A minibinder meets a bacterial rhodanese-like domain

The starting design is an 89-residue minibinder that rests two of its helices against a bacterial rhodanese-like domain-containing protein. All structures here are predictions, and every statement about binding is computed from them rather than measured.

Target sequence: MNFVKNLTLSQVNSMIETLIQEMNLDQVYQAFQTPPENTVFLDIRRPEEWAEGVIPGAETIRLNNLNQVLEKLDKSKTYIVICRSGFRSEIACQEMAEAGFKNLFNFADGMLAWYEKGYPTAQVNT

Starting design: MSDEEYVKKVLKEEYGVEVTEKFRFFVRFLVKAKRKYPGQPLEDPFKVAVVLLRKVEEGKISLLEARKKLADLFDIGNLDKIREWLESQ

From the binder's second helix, Arg24, Arg28 and Lys32 pair with the target's Glu17 and Glu90, while Phe25 and Phe29 lie against its Ile91 and Phe87. The binder's fourth helix runs from Leu64, beside target Glu95, to Asp75, which hydrogen-bonds to the target loop carrying Arg84 and Ser85. Each candidate below makes one change to the baseline, the best design so far.

Problem: What does Lys68Arg do in the binder's fourth helix?

Solution: Predicted binding is improved. Lysine lies against the target's Leu63 and Ile91 and forms a salt bridge with Glu95. Arginine gives up Ile91, keeps the other two, and adds a hydrogen bond to the Leu63 backbone, probably because its broad guanidinium group can serve two partners at once. The binder's Phe29 and Phe74 also gain contacts. Arg68 joins the baseline.

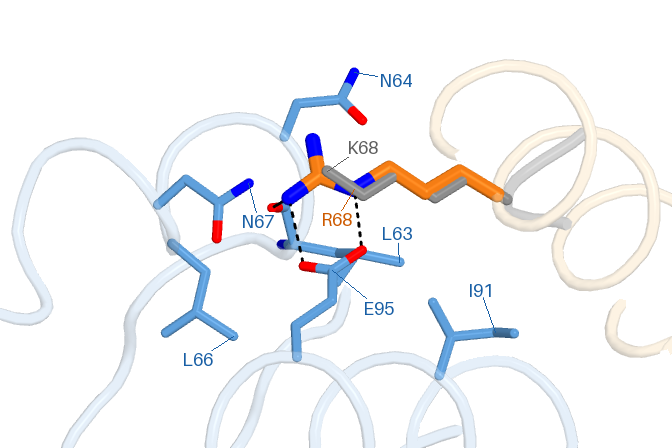
Lys68Arg near target Leu63, Ile91 and Glu95, with the old side chain in gray, the new one in orange and target residues in blue. These views use one predicted model apiece and draw its polar contacts as dashes; some don't hold up in repeat predictions, and the text doesn't count them.

Problem: How does Arg68Leu fare at the same position?

Solution: It underperforms in silico. Leucine reaches the target's Leu63 and Ile91, but can make neither the Glu95 salt bridge nor the backbone hydrogen bond. The binder's Phe25 and Phe29 lose some packing too. This short, branched side chain apparently offers too little in exchange, so Arg68 stays.

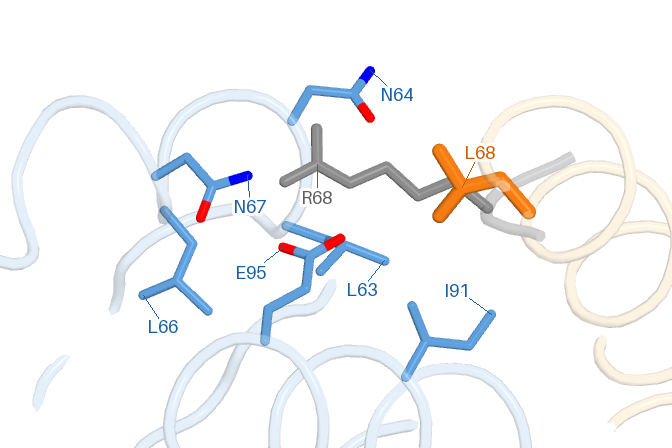
Arg68Leu beside target Leu63, Ile91 and Glu95.

Problem: What happens with Ala71Met, about a turn further along the helix?

Solution: The candidate ranks far lower and is dropped. Alanine's methyl group nestles against the target's Phe87, Arg88 and Ile91. With methionine, the prediction cannot place the binder reliably, so there are no new contacts to interpret. A lack of room is the likely cause.

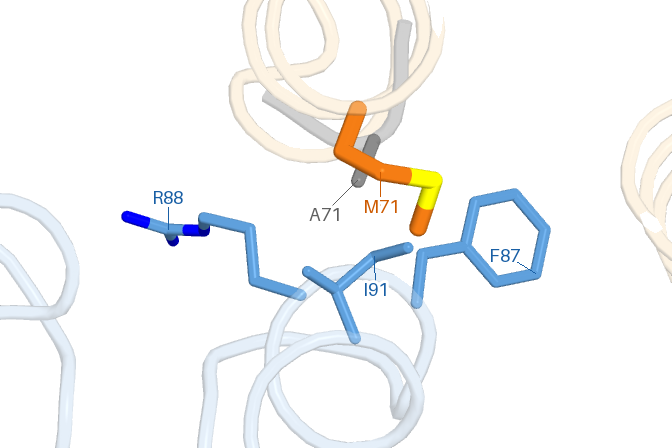
Ala71Met with target Phe87, Arg88 and Ile91.

Problem: What is the effect of Glu21Asn, in the loop before the binder's second helix?

Solution: Predicted binding is sharply reduced. Glutamate lies along the target's Leu9 and Ser10 and hydrogen-bonds to Asn13, whereas asparagine only grazes Ser10. Being shorter and uncharged, it seems unable to secure this edge of the interface. The baseline keeps Glu21.

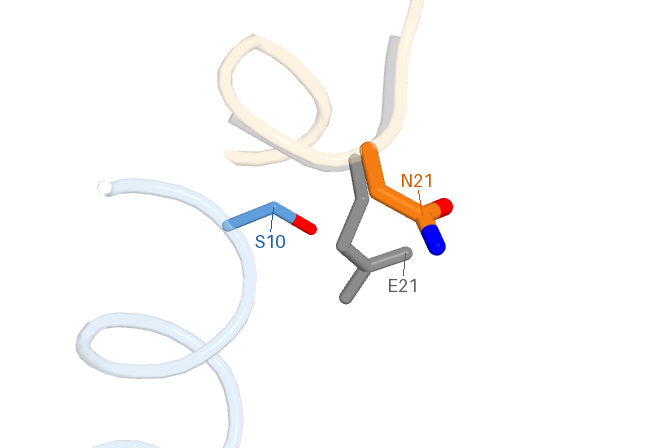
Glu21Asn near target Ser10, with the old binder superimposed on the new pose.

Problem: How does Phe29Lys, in the second helix, compare with the baseline?

Solution: It is computed to be unfavorable. Phenylalanine covers the target's Phe87, Glu90 and Ile91. Lysine still touches Phe87, hydrogen-bonds to its backbone and pairs with Glu90, but leaves Ile91. Elsewhere, binder Arg67 loses its salt bridge to target Glu98, and Arg68 its packing on Leu63. The new polar bonds may not repay the cost of putting a charge on a largely hydrophobic patch. Phe29 is retained.

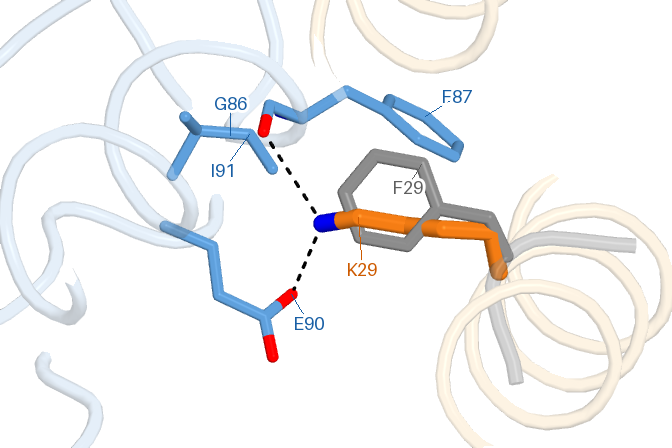
Phe29Lys among target Gly86, Phe87, Glu90 and Ile91.

Problem: What does Ala71Asp do?

Solution: It underperforms by a wide margin in silico. Aspartate might in principle pair with the target's Arg88, but alanine's snug fit gives way to a complex too uncertain to read. Squeezing a carboxylate in beside Phe87 and Ile91 would plausibly cost both space and solvation. Ala71 remains.

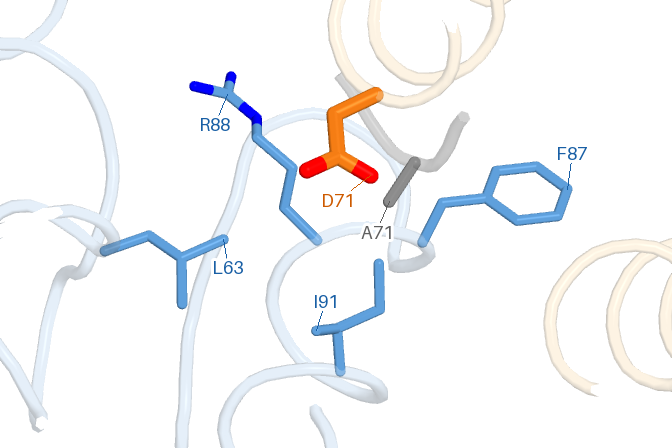
Ala71Asp with target Leu63, Phe87, Arg88 and Ile91.

Problem: And the opposite charge, Ala71Lys?

Solution: This candidate ranks far lower as well, again without a dependable binding arrangement. Neutral, acidic and basic replacements have all done badly, and all are larger than alanine. That points to size as the shared problem where the helix presses on the target's Phe87, Arg88 and Ile91. Alanine is kept.

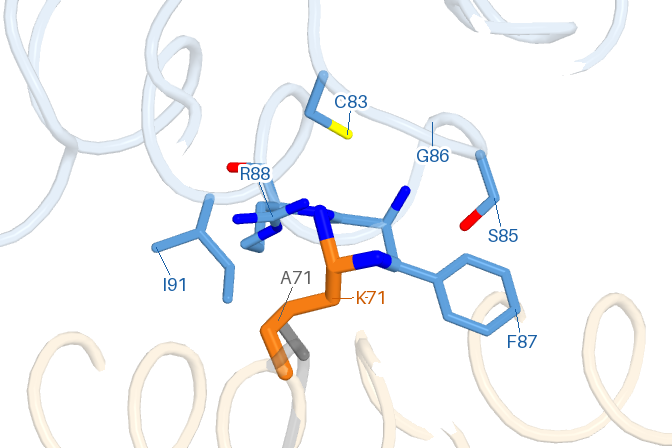
Ala71Lys near target Cys83, Ser85, Gly86, Phe87, Arg88 and Ile91.

Problem: What comes of Leu64Gln, earlier in the fourth helix?

Solution: The candidate outperforms the baseline in silico. Leucine merely rests against the target's Glu95, while glutamine hydrogen-bonds to it. An amide is likely a better neighbor for a carboxylate than a hydrocarbon is. Gln64 is carried forward with Arg68.

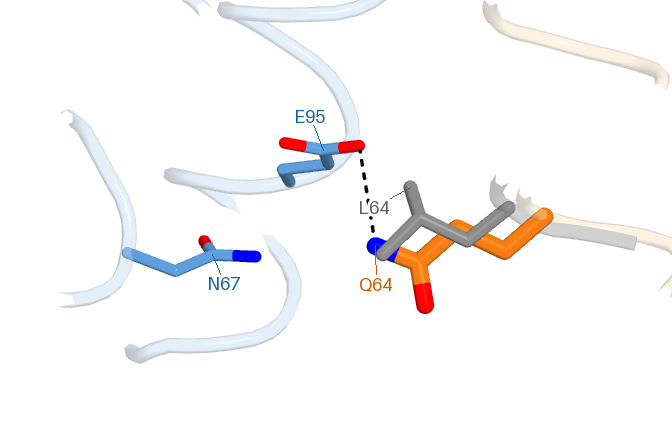
Leu64Gln beside target Asn67 and Glu95.

Problem: How does Phe29Leu fare?

Solution: It is computed to be favorable. Where phenylalanine packs against the target's Phe87, Glu90 and Ile91, leucine only brushes the first two, so its own contacts do not explain the gain. The smaller nonpolar side chain may let its neighbors settle: binder Arg24 now meets target Asn13, Phe25 meets Glu90 and Arg67 meets Ile91, although Lys32 loses a hydrogen bond to the Gly86 backbone. Leu29 enters the baseline.

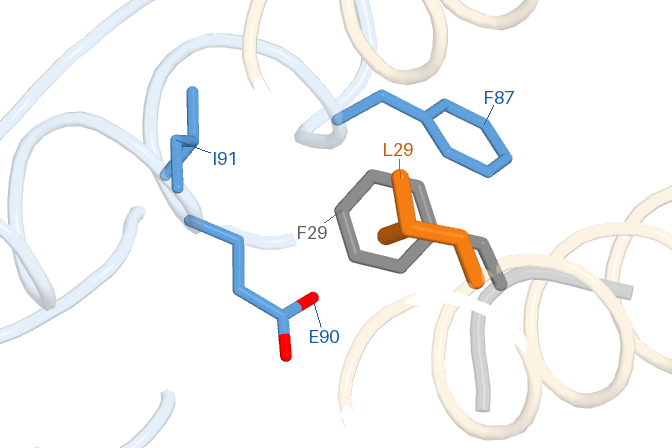
Phe29Leu with target Phe87, Glu90 and Ile91.

Problem: What about Lys32Trp, one turn along the second helix?

Solution: Predicted binding is greatly reduced. Lysine bridges the target's Glu22 and Glu90 while lying against Phe87. Tryptophan touches Ser85 and Phe87 but forms neither salt bridge. The disturbance spreads, with binder Glu21 losing target Leu9 and Asn13, and binder Lys36 ending up near the like-charged target Arg84. Both the lost charge and the added bulk could contribute. Lys32 stays.

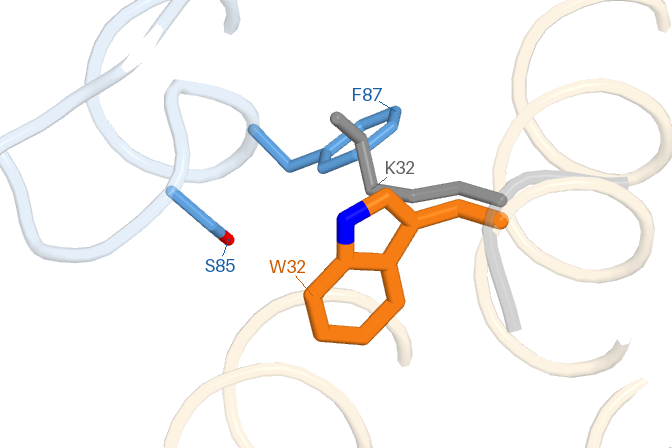
Lys32Trp near target Ser85 and Phe87, with the old binder overlaid on the new pose.

Problem: Where does Arg68Gln rank?

Solution: It ranks lower than the baseline. In this model arginine lies against the target's Leu63 and forms a salt bridge with Glu95. Glutamine makes only a hydrogen bond to Glu95. Giving up both the charge pair and the nonpolar contact probably accounts for the drop, and the change is set aside.

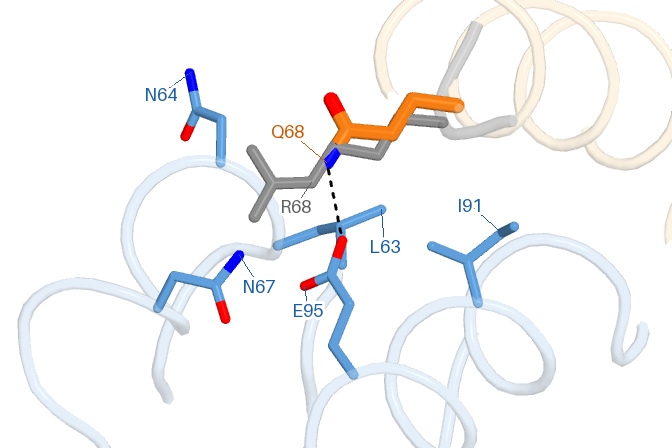
Arg68Gln beside target Leu63, Ile91 and Glu95.

Problem: What does Arg68Met do in its place?

Solution: Predicted binding is essentially unchanged. Methionine trades the salt bridge with target Glu95 for packing on Ile91, and keeps Leu63, so a positive charge is not indispensable here. Leucine reached the same two residues yet ranked lower, on an earlier baseline. Methionine's longer, flexible chain may fit better, but the contacts alone do not settle it. Arg68 is kept.

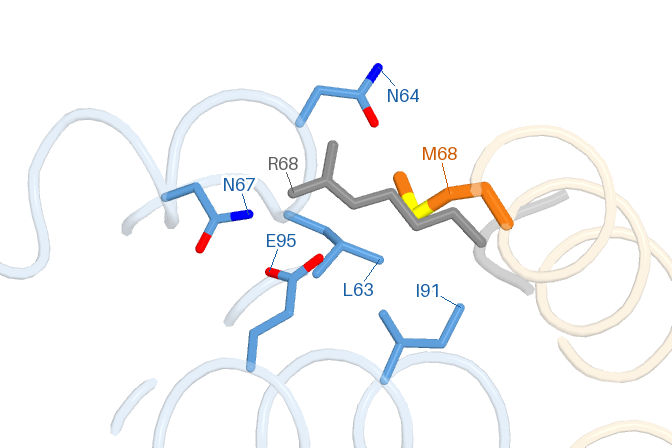
Arg68Met with target Leu63, Ile91 and Glu95.

Problem: What is the effect of Arg67Leu next door?

Solution: Predicted binding is improved. Arginine touches the target's Ile91 and pairs with Glu98, while leucine keeps only Ile91. The second helix adjusts too: binder Leu29 reaches Ile91, Arg24 hydrogen-bonds to target Ser14, and Phe25 moves from Glu90 and Ile91 to Ile16. Nonpolar cover around Ile91 may be worth more than a salt bridge at the rim. Leu67 joins the baseline.

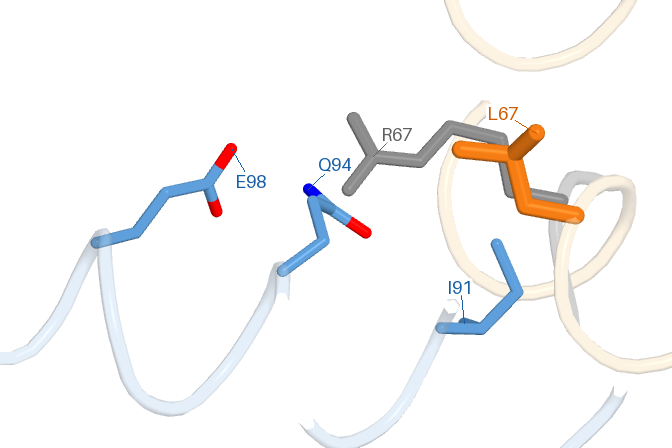
Arg67Leu near target Ile91, Gln94 and Glu98.

Problem: In this new setting, how does the reversal Leu29Phe fare?

Solution: It underperforms in silico. Leucine now packs on the target's Phe87 and Ile91, and phenylalanine adds Glu90 to these. However, binder Lys32 loses its packing on Gly86 and Glu90, and Gln64 its hydrogen bond to target Gln94, despite new contacts for Phe25 and Arg28. The ring seems to gain surface at its neighbors' expense. Leu29 stays, having ranked above phenylalanine in both settings.

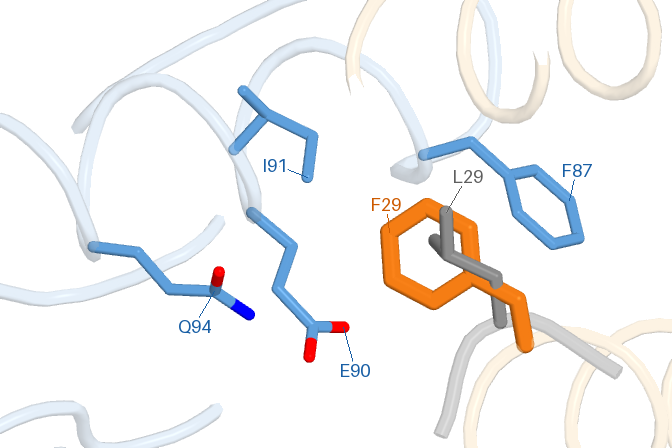
Leu29Phe among target Phe87, Glu90, Ile91 and Gln94.

Problem: What happens when Asp72Glu lengthens an acid on the fourth helix?

Solution: The candidate ranks about level with the baseline. Aspartate pairs with the target's Arg46 and Arg88, and glutamate with Arg46 alone. Losing Arg88 may matter little because binder Asp75 also serves that arginine. Asp72 is retained.

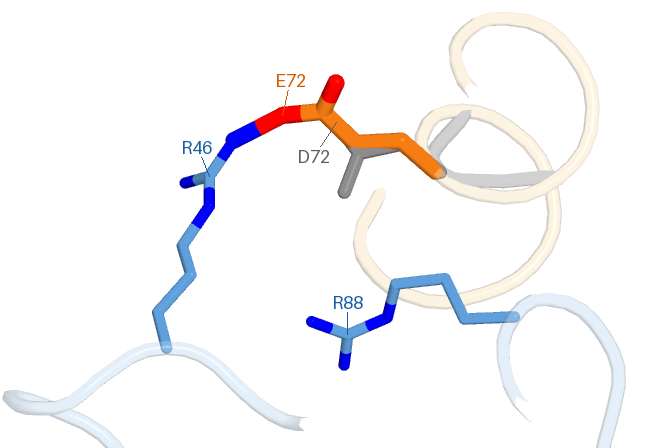
Asp72Glu with target Arg46 and Arg88.

Problem: How does Ala33Ile, in the second helix, compare?

Solution: Predicted binding holds roughly steady. Both side chains touch the target's Phe87. Binder Arg24 and Phe25 gain contacts while Arg28 and Lys32 lose some, and these shifts may cancel. This alanine appears to have room for a larger residue, but with no clear benefit the baseline keeps it.

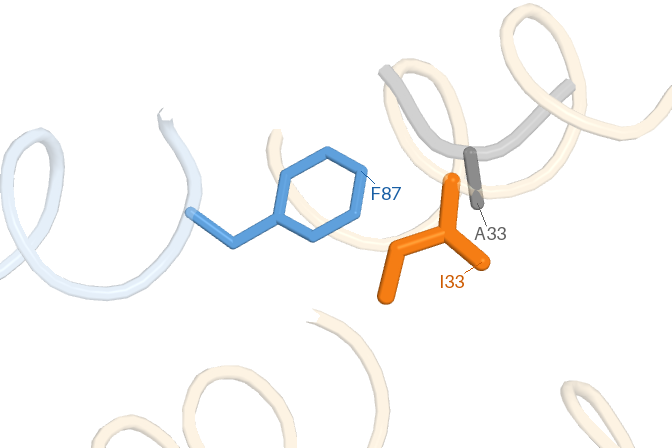
Ala33Ile beside target Phe87.

The best design overall carries Phe29Leu/Leu64Gln/Arg67Leu/Lys68Arg. It ranks far higher than the starting design, and its interface is predicted with confidence.

Final design: MSDEEYVKKVLKEEYGVEVTEKFRFFVRLLVKAKRKYPGQPLEDPFKVAVVLLRKVEEGKISLQEALRKLADLFDIGNLDKIREWLESQ

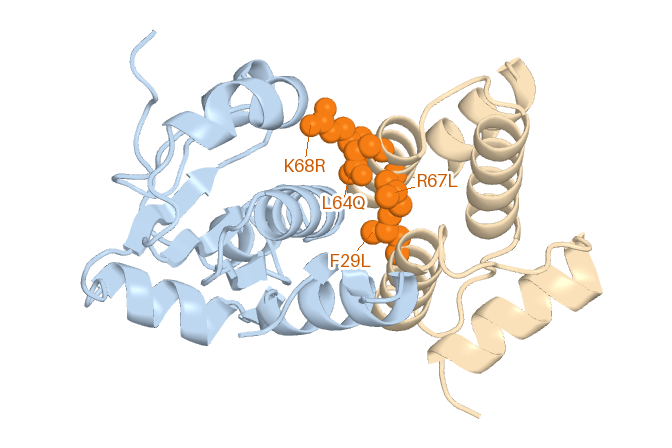
The final complex, with the target in pale blue, the binder in pale orange and the side chains that differ from the start as orange spheres.

The predictions favor a closely fitted nonpolar center over the target's Phe87 and Ile91. That means leucines at binder positions 29 and 67 and a small alanine at 71, while position 33 accepts alanine or isoleucine.

Around that center, they favor polar side chains matched to their partners. Binder Glu21 reaches target Asn13, Lys32 bridges Glu22 and Glu90, and Gln64 hydrogen-bonds to Gln94 and Glu95. Position 68 suits a long side chain lying against target Leu63, either arginine or methionine, and either acid at 72 can pair with target Arg46. Binder Arg24 and Arg28 engage target Glu17, and Lys36 and Asp75 hold the loop around Ser85, though these four were never varied.

The changes to avoid, by these predictions, are above all a larger residue at binder position 71, asparagine at 21 and tryptophan at 32. Lysine or phenylalanine at 29 and leucine or glutamine at 68 carry smaller computed penalties. An extra salt bridge or a larger ring is not favored for its own sake, and appears to help only if the surrounding interface still fits.